Q: The target is a bacterial ABM domain-containing protein: MYVVCVTVRVISEKVEPFLQATLENARQSRQEPGNVRFDVLQAEAEPSQFFLYEVYRVKEDFARHQQTPHYLHWRETVAPWMATPRQGVRHLSCFPDAAGWT

The starting antibody Fv, numbered sequentially along each chain, is: VH: QVQLVQSGAEVKKPGASVKVSCKGSGYTFTGTIIHWVRQAPGQRLEWIGEIYTGLRKPRYNQKFKGRVTLTVDISASTAYMELSSLRSEDTAVYYCARTKDYIDPRYIWGQGTLVTVSS VL: DVVMTQSPLSLPVTPGEPASISCRSSQSLDKYNGIDFLNWYLQKPGQSPQLLIYGVDVRASGVPDRFSGSGSGTDFTLKISRVEAEDVGVYYCMQYVQVPATFGQGTKVEIK

Backbone model:
Amino acid sequence: MYVVCVTVRVISEKVEPFLQATLENARQSRQEPGNVRFDVLQAEAEPSQFFLYEVYRVKEDFARHQQTPHYLHWRETVAPWMATPRQGVRHLSCFPDAAGWT
Amino acid sequence: QVQLVQSGAEVKKPGASVKVSCKGSGYTFTGTIIHWVRQAPGQRLEWIGEIYTGLRKPRYNQKFKGRVTLTVDISASTAYMELSSLRSEDTAVYYCARTKDYIDPRYIWGQGTLVTVSS
Amino acid sequence: DVVMTQSPLSLPVTPGEPASISCRSSQSLDKYNGIDFLNWYLQKPGQSPQLLIYGVDVRASGVPDRFSGSGSGTDFTLKISRVEAEDVGVYYCMQYVQVPATFGQGTKVEIK
Repeated sequence: MYVVCVTVRVISEKVEPFLQATLENARQSRQEPGNVRFDVLQAEAEPSQFFLYEVYRVKEDFARHQQTPHYLHWRETVAPWMATPRQGVRHLSCFPDAAGWT
Repeated sequence: QVQLVQSGAEVKKPGASVKVSCKGSGYTFTGTIIHWVRQAPGQRLEWIGEIYTGLRKPRYNQKFKGRVTLTVDISASTAYMELSSLRSEDTAVYYCARTKDYIDPRYIWGQGTLVTVSS
Repeated sequence: DVVMTQSPLSLPVTPGEPASISCRSSQSLDKYNGIDFLNWYLQKPGQSPQLLIYGVDVRASGVPDRFSGSGSGTDFTLKISRVEAEDVGVYYCMQYVQVPATFGQGTKVEIK
């Protein structure tokens, strides 16, 4: 699995618009053949901080995701609301095994 | 169509300053990263620094020891690189390039600006 | 700084033959998201660099499938399965795992 953990900081006045735009992107991303997960998490103590947990079957599926209309629309919409550039970190799955990913 | 269009060639004397502009079009300029890279004749590409257009926060290659200043004008969708105390070794083609963030590594390059520093 | 070392620095090729360019980093690029920022560029005379491969092995839009990238850790390779006349120029690898971004010396590919 290709796992990308995305850290997002949003300017405080745009937290709600960011969440709504990101939920729409998440719903459409979940329909991509190569997407396994797309979780949107908001930090409890810091509402302007979000964590996107994205799982794809292979690296090429993540590259394909970044070319989709819903991703491109989302990226253009949220770009001016980012307090810092988005950062993403790859992770290797240690648990579960491949069969445990759905 | 995403484009970065740079200002024209410059000829400067040692000790002077130069300011190169980079105008973005075809995309949302705010919330992206503008990088500056130079290439002296016959030399490898050298990264000068970058500026995040959201908070206008720059990061610099330490090699330039505070001689470089990166700025942006959001209303004009334009980034600027100013290099001061010019030396003959600063003769190079200066490029701007854009990335979206620290996830998408795809650079989109401007056409380059020749800066010549001569006595 | 991460030092990027390319070999060969000059690569004369016969059209239709394969070509291979090596890039070695002074530090591993495997750590968290790092290999997404390992790119290959082609610079033709008088032009800005053009992206061929990003994230080690992903072809940029419009790049022919005769170009492929591979590698991990400190060792990366660009391959051209069948060199064509339009492929001449200087090839650079680049990393942006750490600031500053750094480039290899370049490999000049030319028709012999």

A: All structures and binding effects here are computed predictions, not experimental measurements.

Q: What does heavy I103Y do?

A: This CDR-H3 isoleucine nestles among target V6, F62, R86, Q87 and G88. The mutant is predicted to bind far more weakly than the parent sequence. It has no reliable pose, but tyrosine is probably too large for the space.

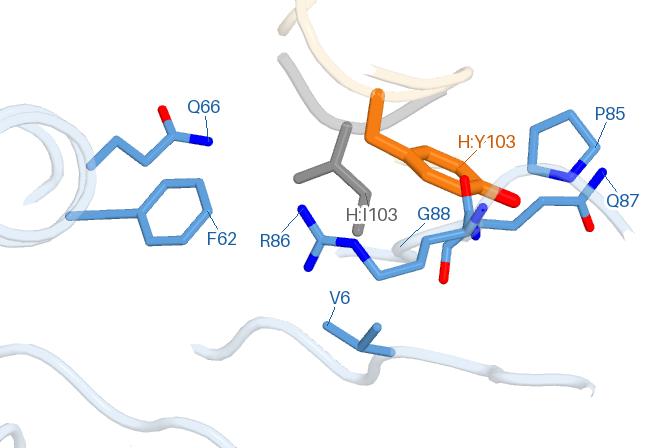
Heavy I103Y is overlaid on the parent pose near target V6 and F62, with the old side chain gray, the new one orange and target residues blue. Dashes in these pictures mark polar contacts in a single prediction; the text counts only contacts that most of the models share.

Q: And heavy R106E, in the same loop?

A: The arginine only grazes target Q66 and Q67. With glutamate, predicted binding is far tighter, and this becomes the parent sequence. Heavy E106 makes no steady contact, but hydrogen bonds appear from heavy L55 to target A83 and heavy I103 to target Q66. Reversing the charge plausibly suits a surface bearing target R75 and R86.

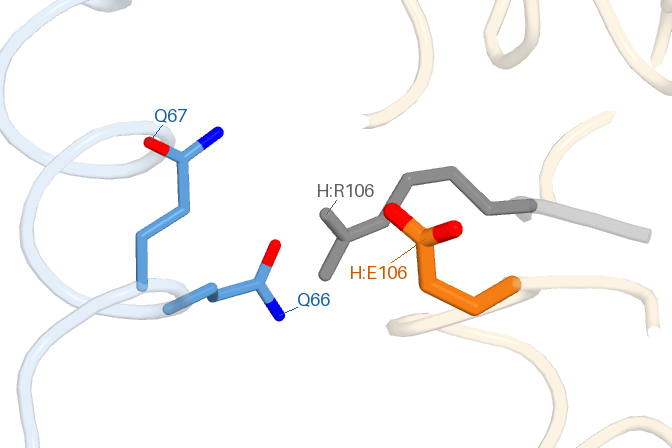
Heavy R106E is shown with target Q66 and Q67.

Q: How does light G34D fare?

A: This CDR-L1 glycine brushes target G88 and V89. The mutant is predicted to bind more weakly. Aspartate skims target G88 and R90 without forming a salt bridge, and both newly gained hydrogen bonds disappear. The loop may need glycine's flexibility.

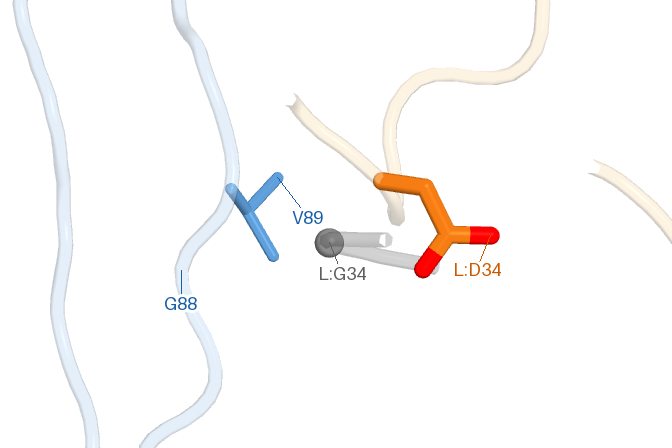
Light G34D appears beside target G88 and V89.

Q: What about heavy T30Y?

A: The threonine, in CDR-H1, rests on target P80. Predicted binding weakens with the replacement. Tyrosine meets the same proline, while heavy D104 loses its packing on target Y71, so the added bulk may shift the fit.

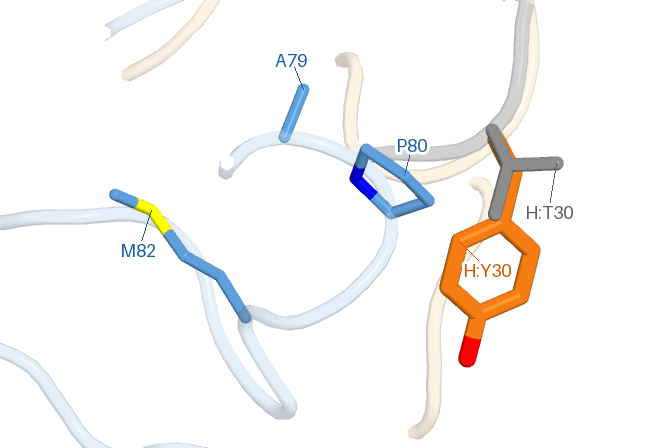
Heavy T30Y is drawn with target A79, P80 and M82.

Q: Light D36, in CDR-L1, forms a salt bridge with target R90. What happens with D36W?

A: That mutant is predicted to bind more weakly. Tryptophan lies against target R90, but the packing apparently cannot make up for the lost charge pair.

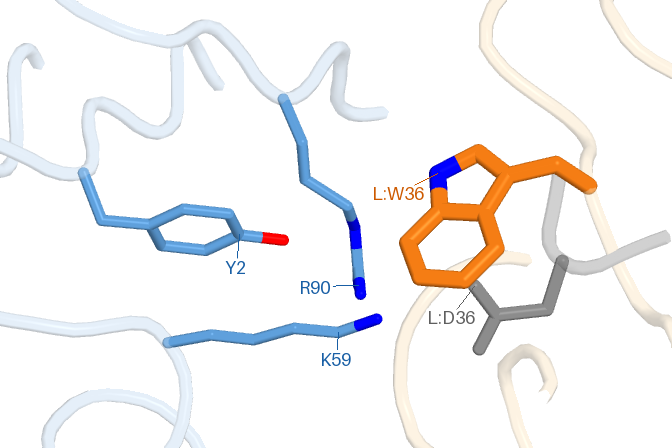
Light D36W is shown among target Y2, K59 and R90.

Q: What follows from heavy Y52N?

A: This CDR-H2 tyrosine hydrogen-bonds to the backbone of target M82 and T84 and packs against T84 and P85. Asparagine gives far weaker predicted binding. It scarcely reaches that loop, and heavy T28 also loses its hydrogen bonds to target E76. The position seems to need the ring's reach and surface.

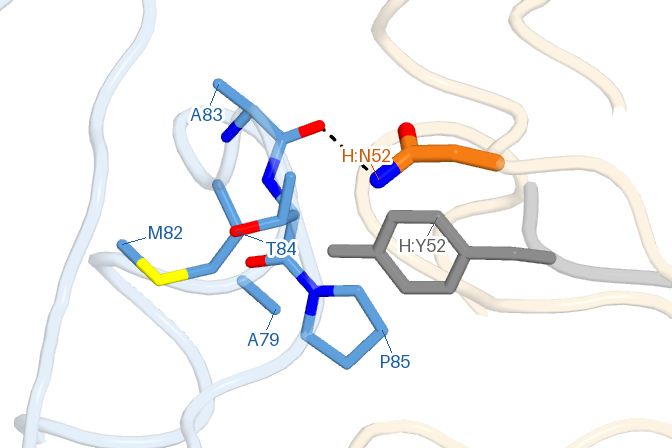
Heavy Y52N faces target M82, A83, T84 and P85.

Q: And heavy K100Y?

A: The CDR-H3 lysine lies against target R75 and hydrogen-bonds to it through its own backbone. The mutant is predicted to bind far more tightly and becomes the parent sequence, keeping heavy R106E. Tyrosine packs against target R75 and A79 and hydrogen-bonds to E76, while heavy D104 gains a salt bridge to target R75. The benefit likely combines the ring's contacts with removal of a positive charge beside an arginine.

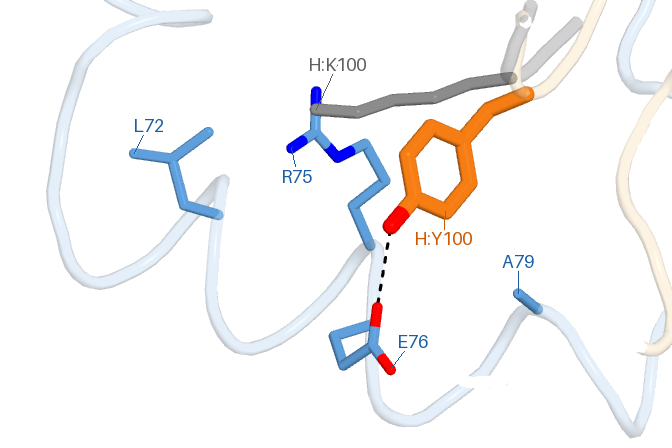
Heavy K100Y appears with target L72, R75, E76 and A79.

Q: How about heavy I103S?

A: Isoleucine here contacts target V6, F62 and R86 through G88. With serine, the antibody is predicted to bind far more weakly. Hydrogen bonds to target G88 and R90 replace the packing. Taken with the tyrosine result, this suggests a pocket suited to a medium-sized hydrophobic side chain.

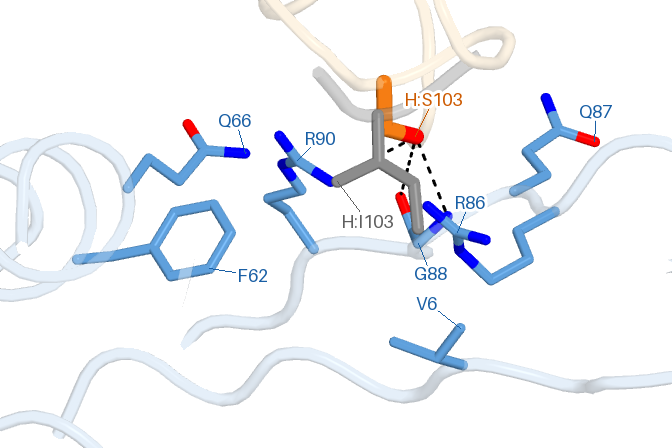
Heavy I103S is drawn near target V6, F62, G88 and R90.

Q: What does heavy D104E change?

A: This CDR-H3 aspartate packs against target Y71 and R75, with a hydrogen bond to the first and a salt bridge to the second. Predicted binding is weaker. Glutamate keeps those contacts and adds a bridge to target R86, but heavy E106 loses the bridge it now makes to target R75 in the parent sequence. The extra length may disturb this charge network.

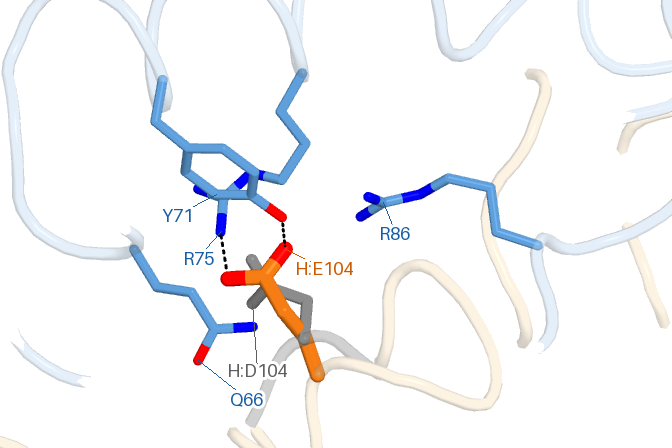
Heavy D104E is shown with target Y71, R75 and R86.

Q: And heavy D104Q, starting from those same aspartate contacts?

A: This mutant is also predicted to bind more weakly. Glutamine hydrogen-bonds to target Y71 and R75, but the salt bridges from heavy positions 104 and 106 are both gone. Charge and length each seem to matter.

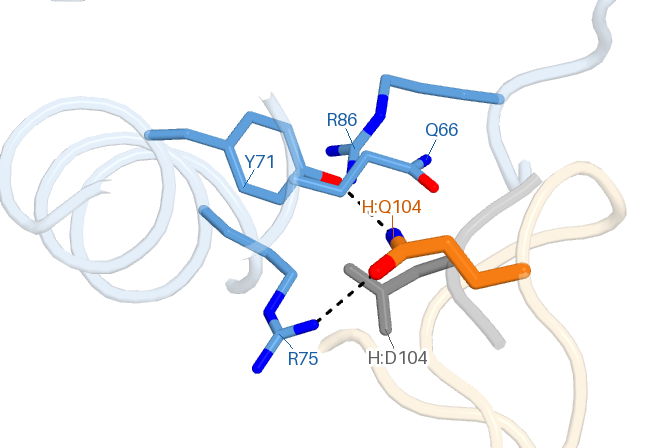
Heavy D104Q appears among target Q66, Y71, R75 and R86.

Q: What comes of heavy Y100N?

A: The tyrosine covers target R75 and A79 and hydrogen-bonds to E76. Far weaker binding is predicted for asparagine, with no dependable pose to inspect. Simply being uncharged is apparently not enough here, which points to a role for the ring.

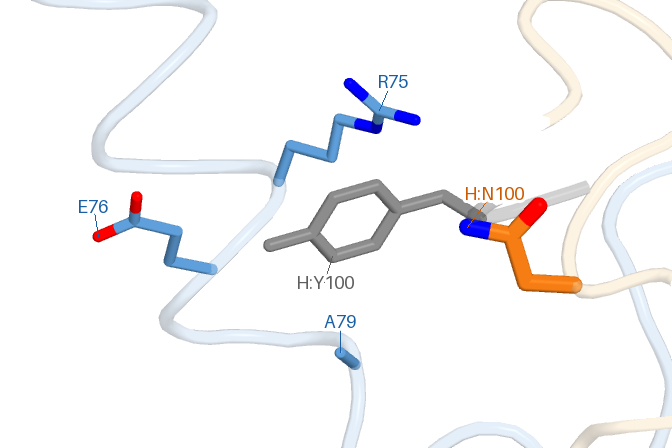
Heavy Y100N is drawn beside target R75, E76 and A79.

Q: What about light S61K?

A: This CDR-L2 serine makes only glancing contact with target Q67. Predicted binding is about the same, so the parent sequence stays. Lysine does pack against target Q67, but the contact is probably too peripheral to count.

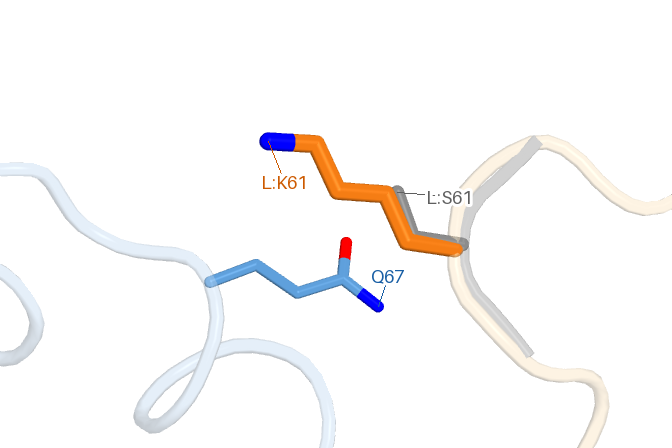
Light S61K is shown next to target Q67.

Q: Heavy I33, in CDR-H1, sits against target P85. How does I33W do?

A: It is predicted to bind more weakly. Tryptophan still meets target P85, but heavy Y52 loses its hydrogen bond to target M82, and heavy D101 loses its packing on the proline. The large ring may crowd its neighbors.

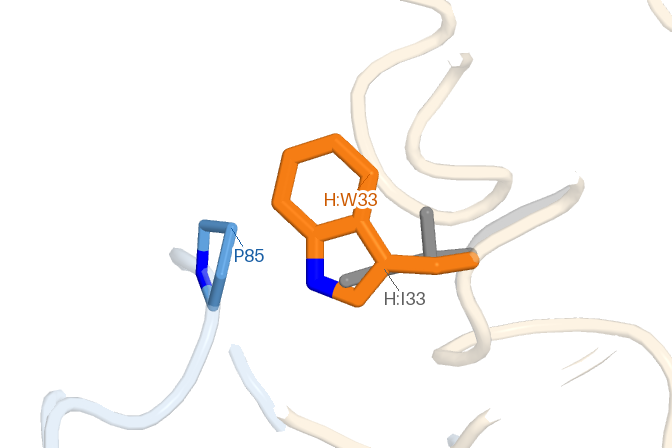
Heavy I33W appears with target P85.

Q: And heavy Y100D?

A: This replaces the tyrosine touching target R75, E76 and A79. The mutant is predicted to bind far more weakly. No trustworthy pose emerges, so the reason is uncertain, but a negative charge near target R75 seems no substitute for aromatic packing.

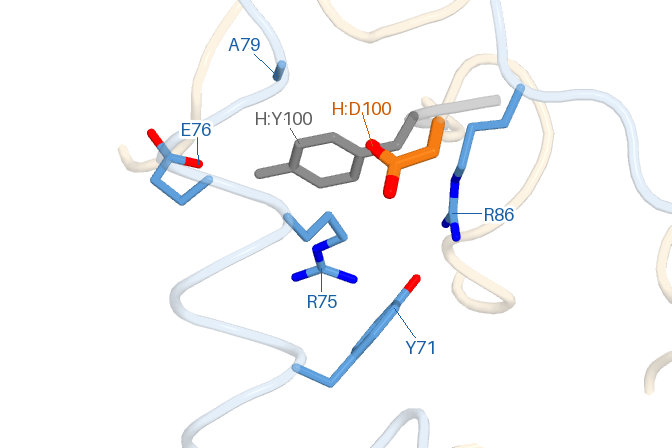
Heavy Y100D is overlaid on the parent pose near target R75, E76 and A79.

Q: What does heavy L55I do?

A: The CDR-H2 leucine lightly touches target A83 and T84. Predicted binding is essentially unchanged, and the replacement is not kept. Isoleucine just brushes target A83, so the shape of a hydrophobic group seems to matter little here.

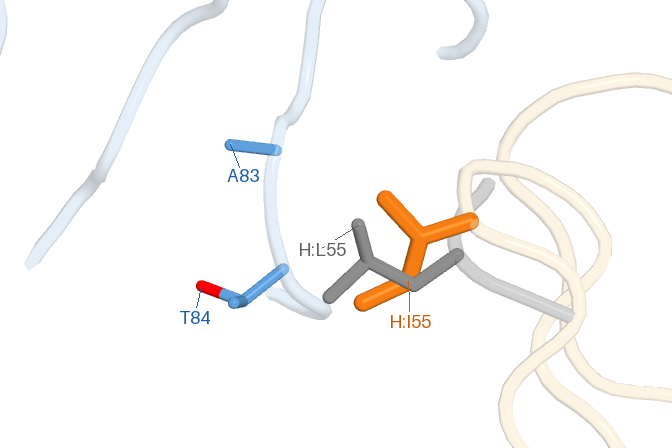
Heavy L55I is drawn with target A83 and T84.

Q: And heavy L55N, replacing that same lightly touching leucine?

A: This mutant is predicted to bind more tightly and becomes the parent sequence. Asparagine still only grazes target A83 and T84, so the contacts do not explain the gain. A polar side chain may suit this loosely engaged position better.

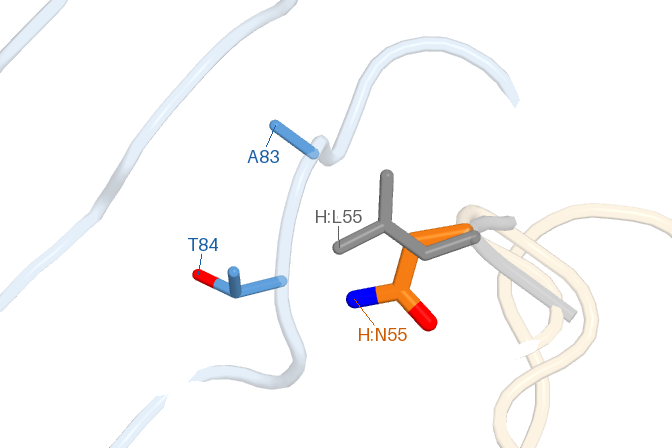
Heavy L55N is shown beside target A83 and T84.

Q: How does heavy G31I fare?

A: This CDR-H1 glycine hardly contacts target A79. Isoleucine makes predicted binding far weaker. It packs against target P80, while heavy T28 loses both its own packing there and its hydrogen bonds to target E76. The new side chain probably pushes the loop out of place.

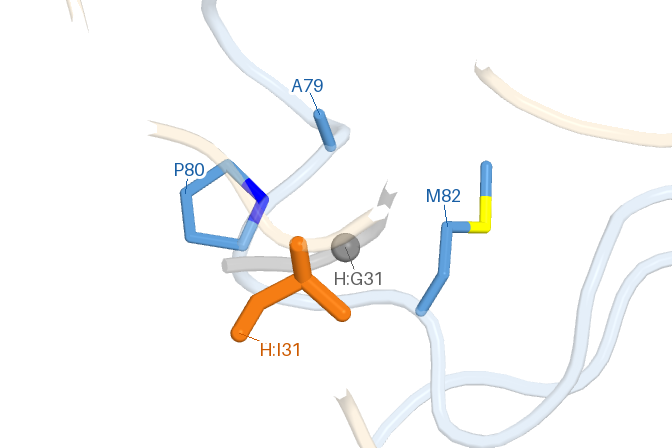
Heavy G31I appears near target A79, P80 and M82.

Q: Which sequence ranks best overall?

A: The one carrying heavy R106E, K100Y and L55N, which is predicted to bind far more tightly than the start: VH: QVQLVQSGAEVKKPGASVKVSCKGSGYTFTGTIIHWVRQAPGQRLEWIGEIYTGNRKPRYNQKFKGRVTLTVDISASTAYMELSSLRSEDTAVYYCARTYDYIDPEYIWGQGTLVTVSS VL: DVVMTQSPLSLPVTPGEPASISCRSSQSLDKYNGIDFLNWYLQKPGQSPQLLIYGVDVRASGVPDRFSGSGSGTDFTLKISRVEAEDVGVYYCMQYVQVPATFGQGTKVEIK

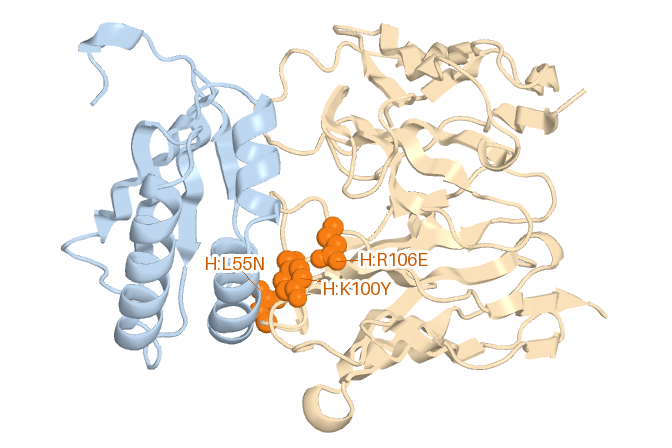
The whole complex shows the target in pale blue and the binder in pale orange, with side chains that differ from the start as orange spheres.

Q: What does this target want from a binder?

A: The predictions favor a CDR-H3 with tyrosine at heavy 100 against target R75 and A79, and a medium-sized hydrophobic residue at heavy 103 against target V6 and F62. They also favor acids facing the target's arginines: heavy D104 and E106 toward R75, and light D36, whose bridge to target R90 appears in earlier poses though not in the best design's. In CDR-H2, they prefer heavy Y52 along the target loop from M82 to P85, and asparagine at heavy 55, for less clear reasons.

They disfavor added bulk at heavy 30, 31 and 33, aspartate in place of light G34, and small polar residues at heavy 52, 100 or 103. Enlarging heavy I103, or lengthening or neutralizing heavy D104, also weakens predicted binding. A new contact is often a poor trade when neighboring residues lose theirs.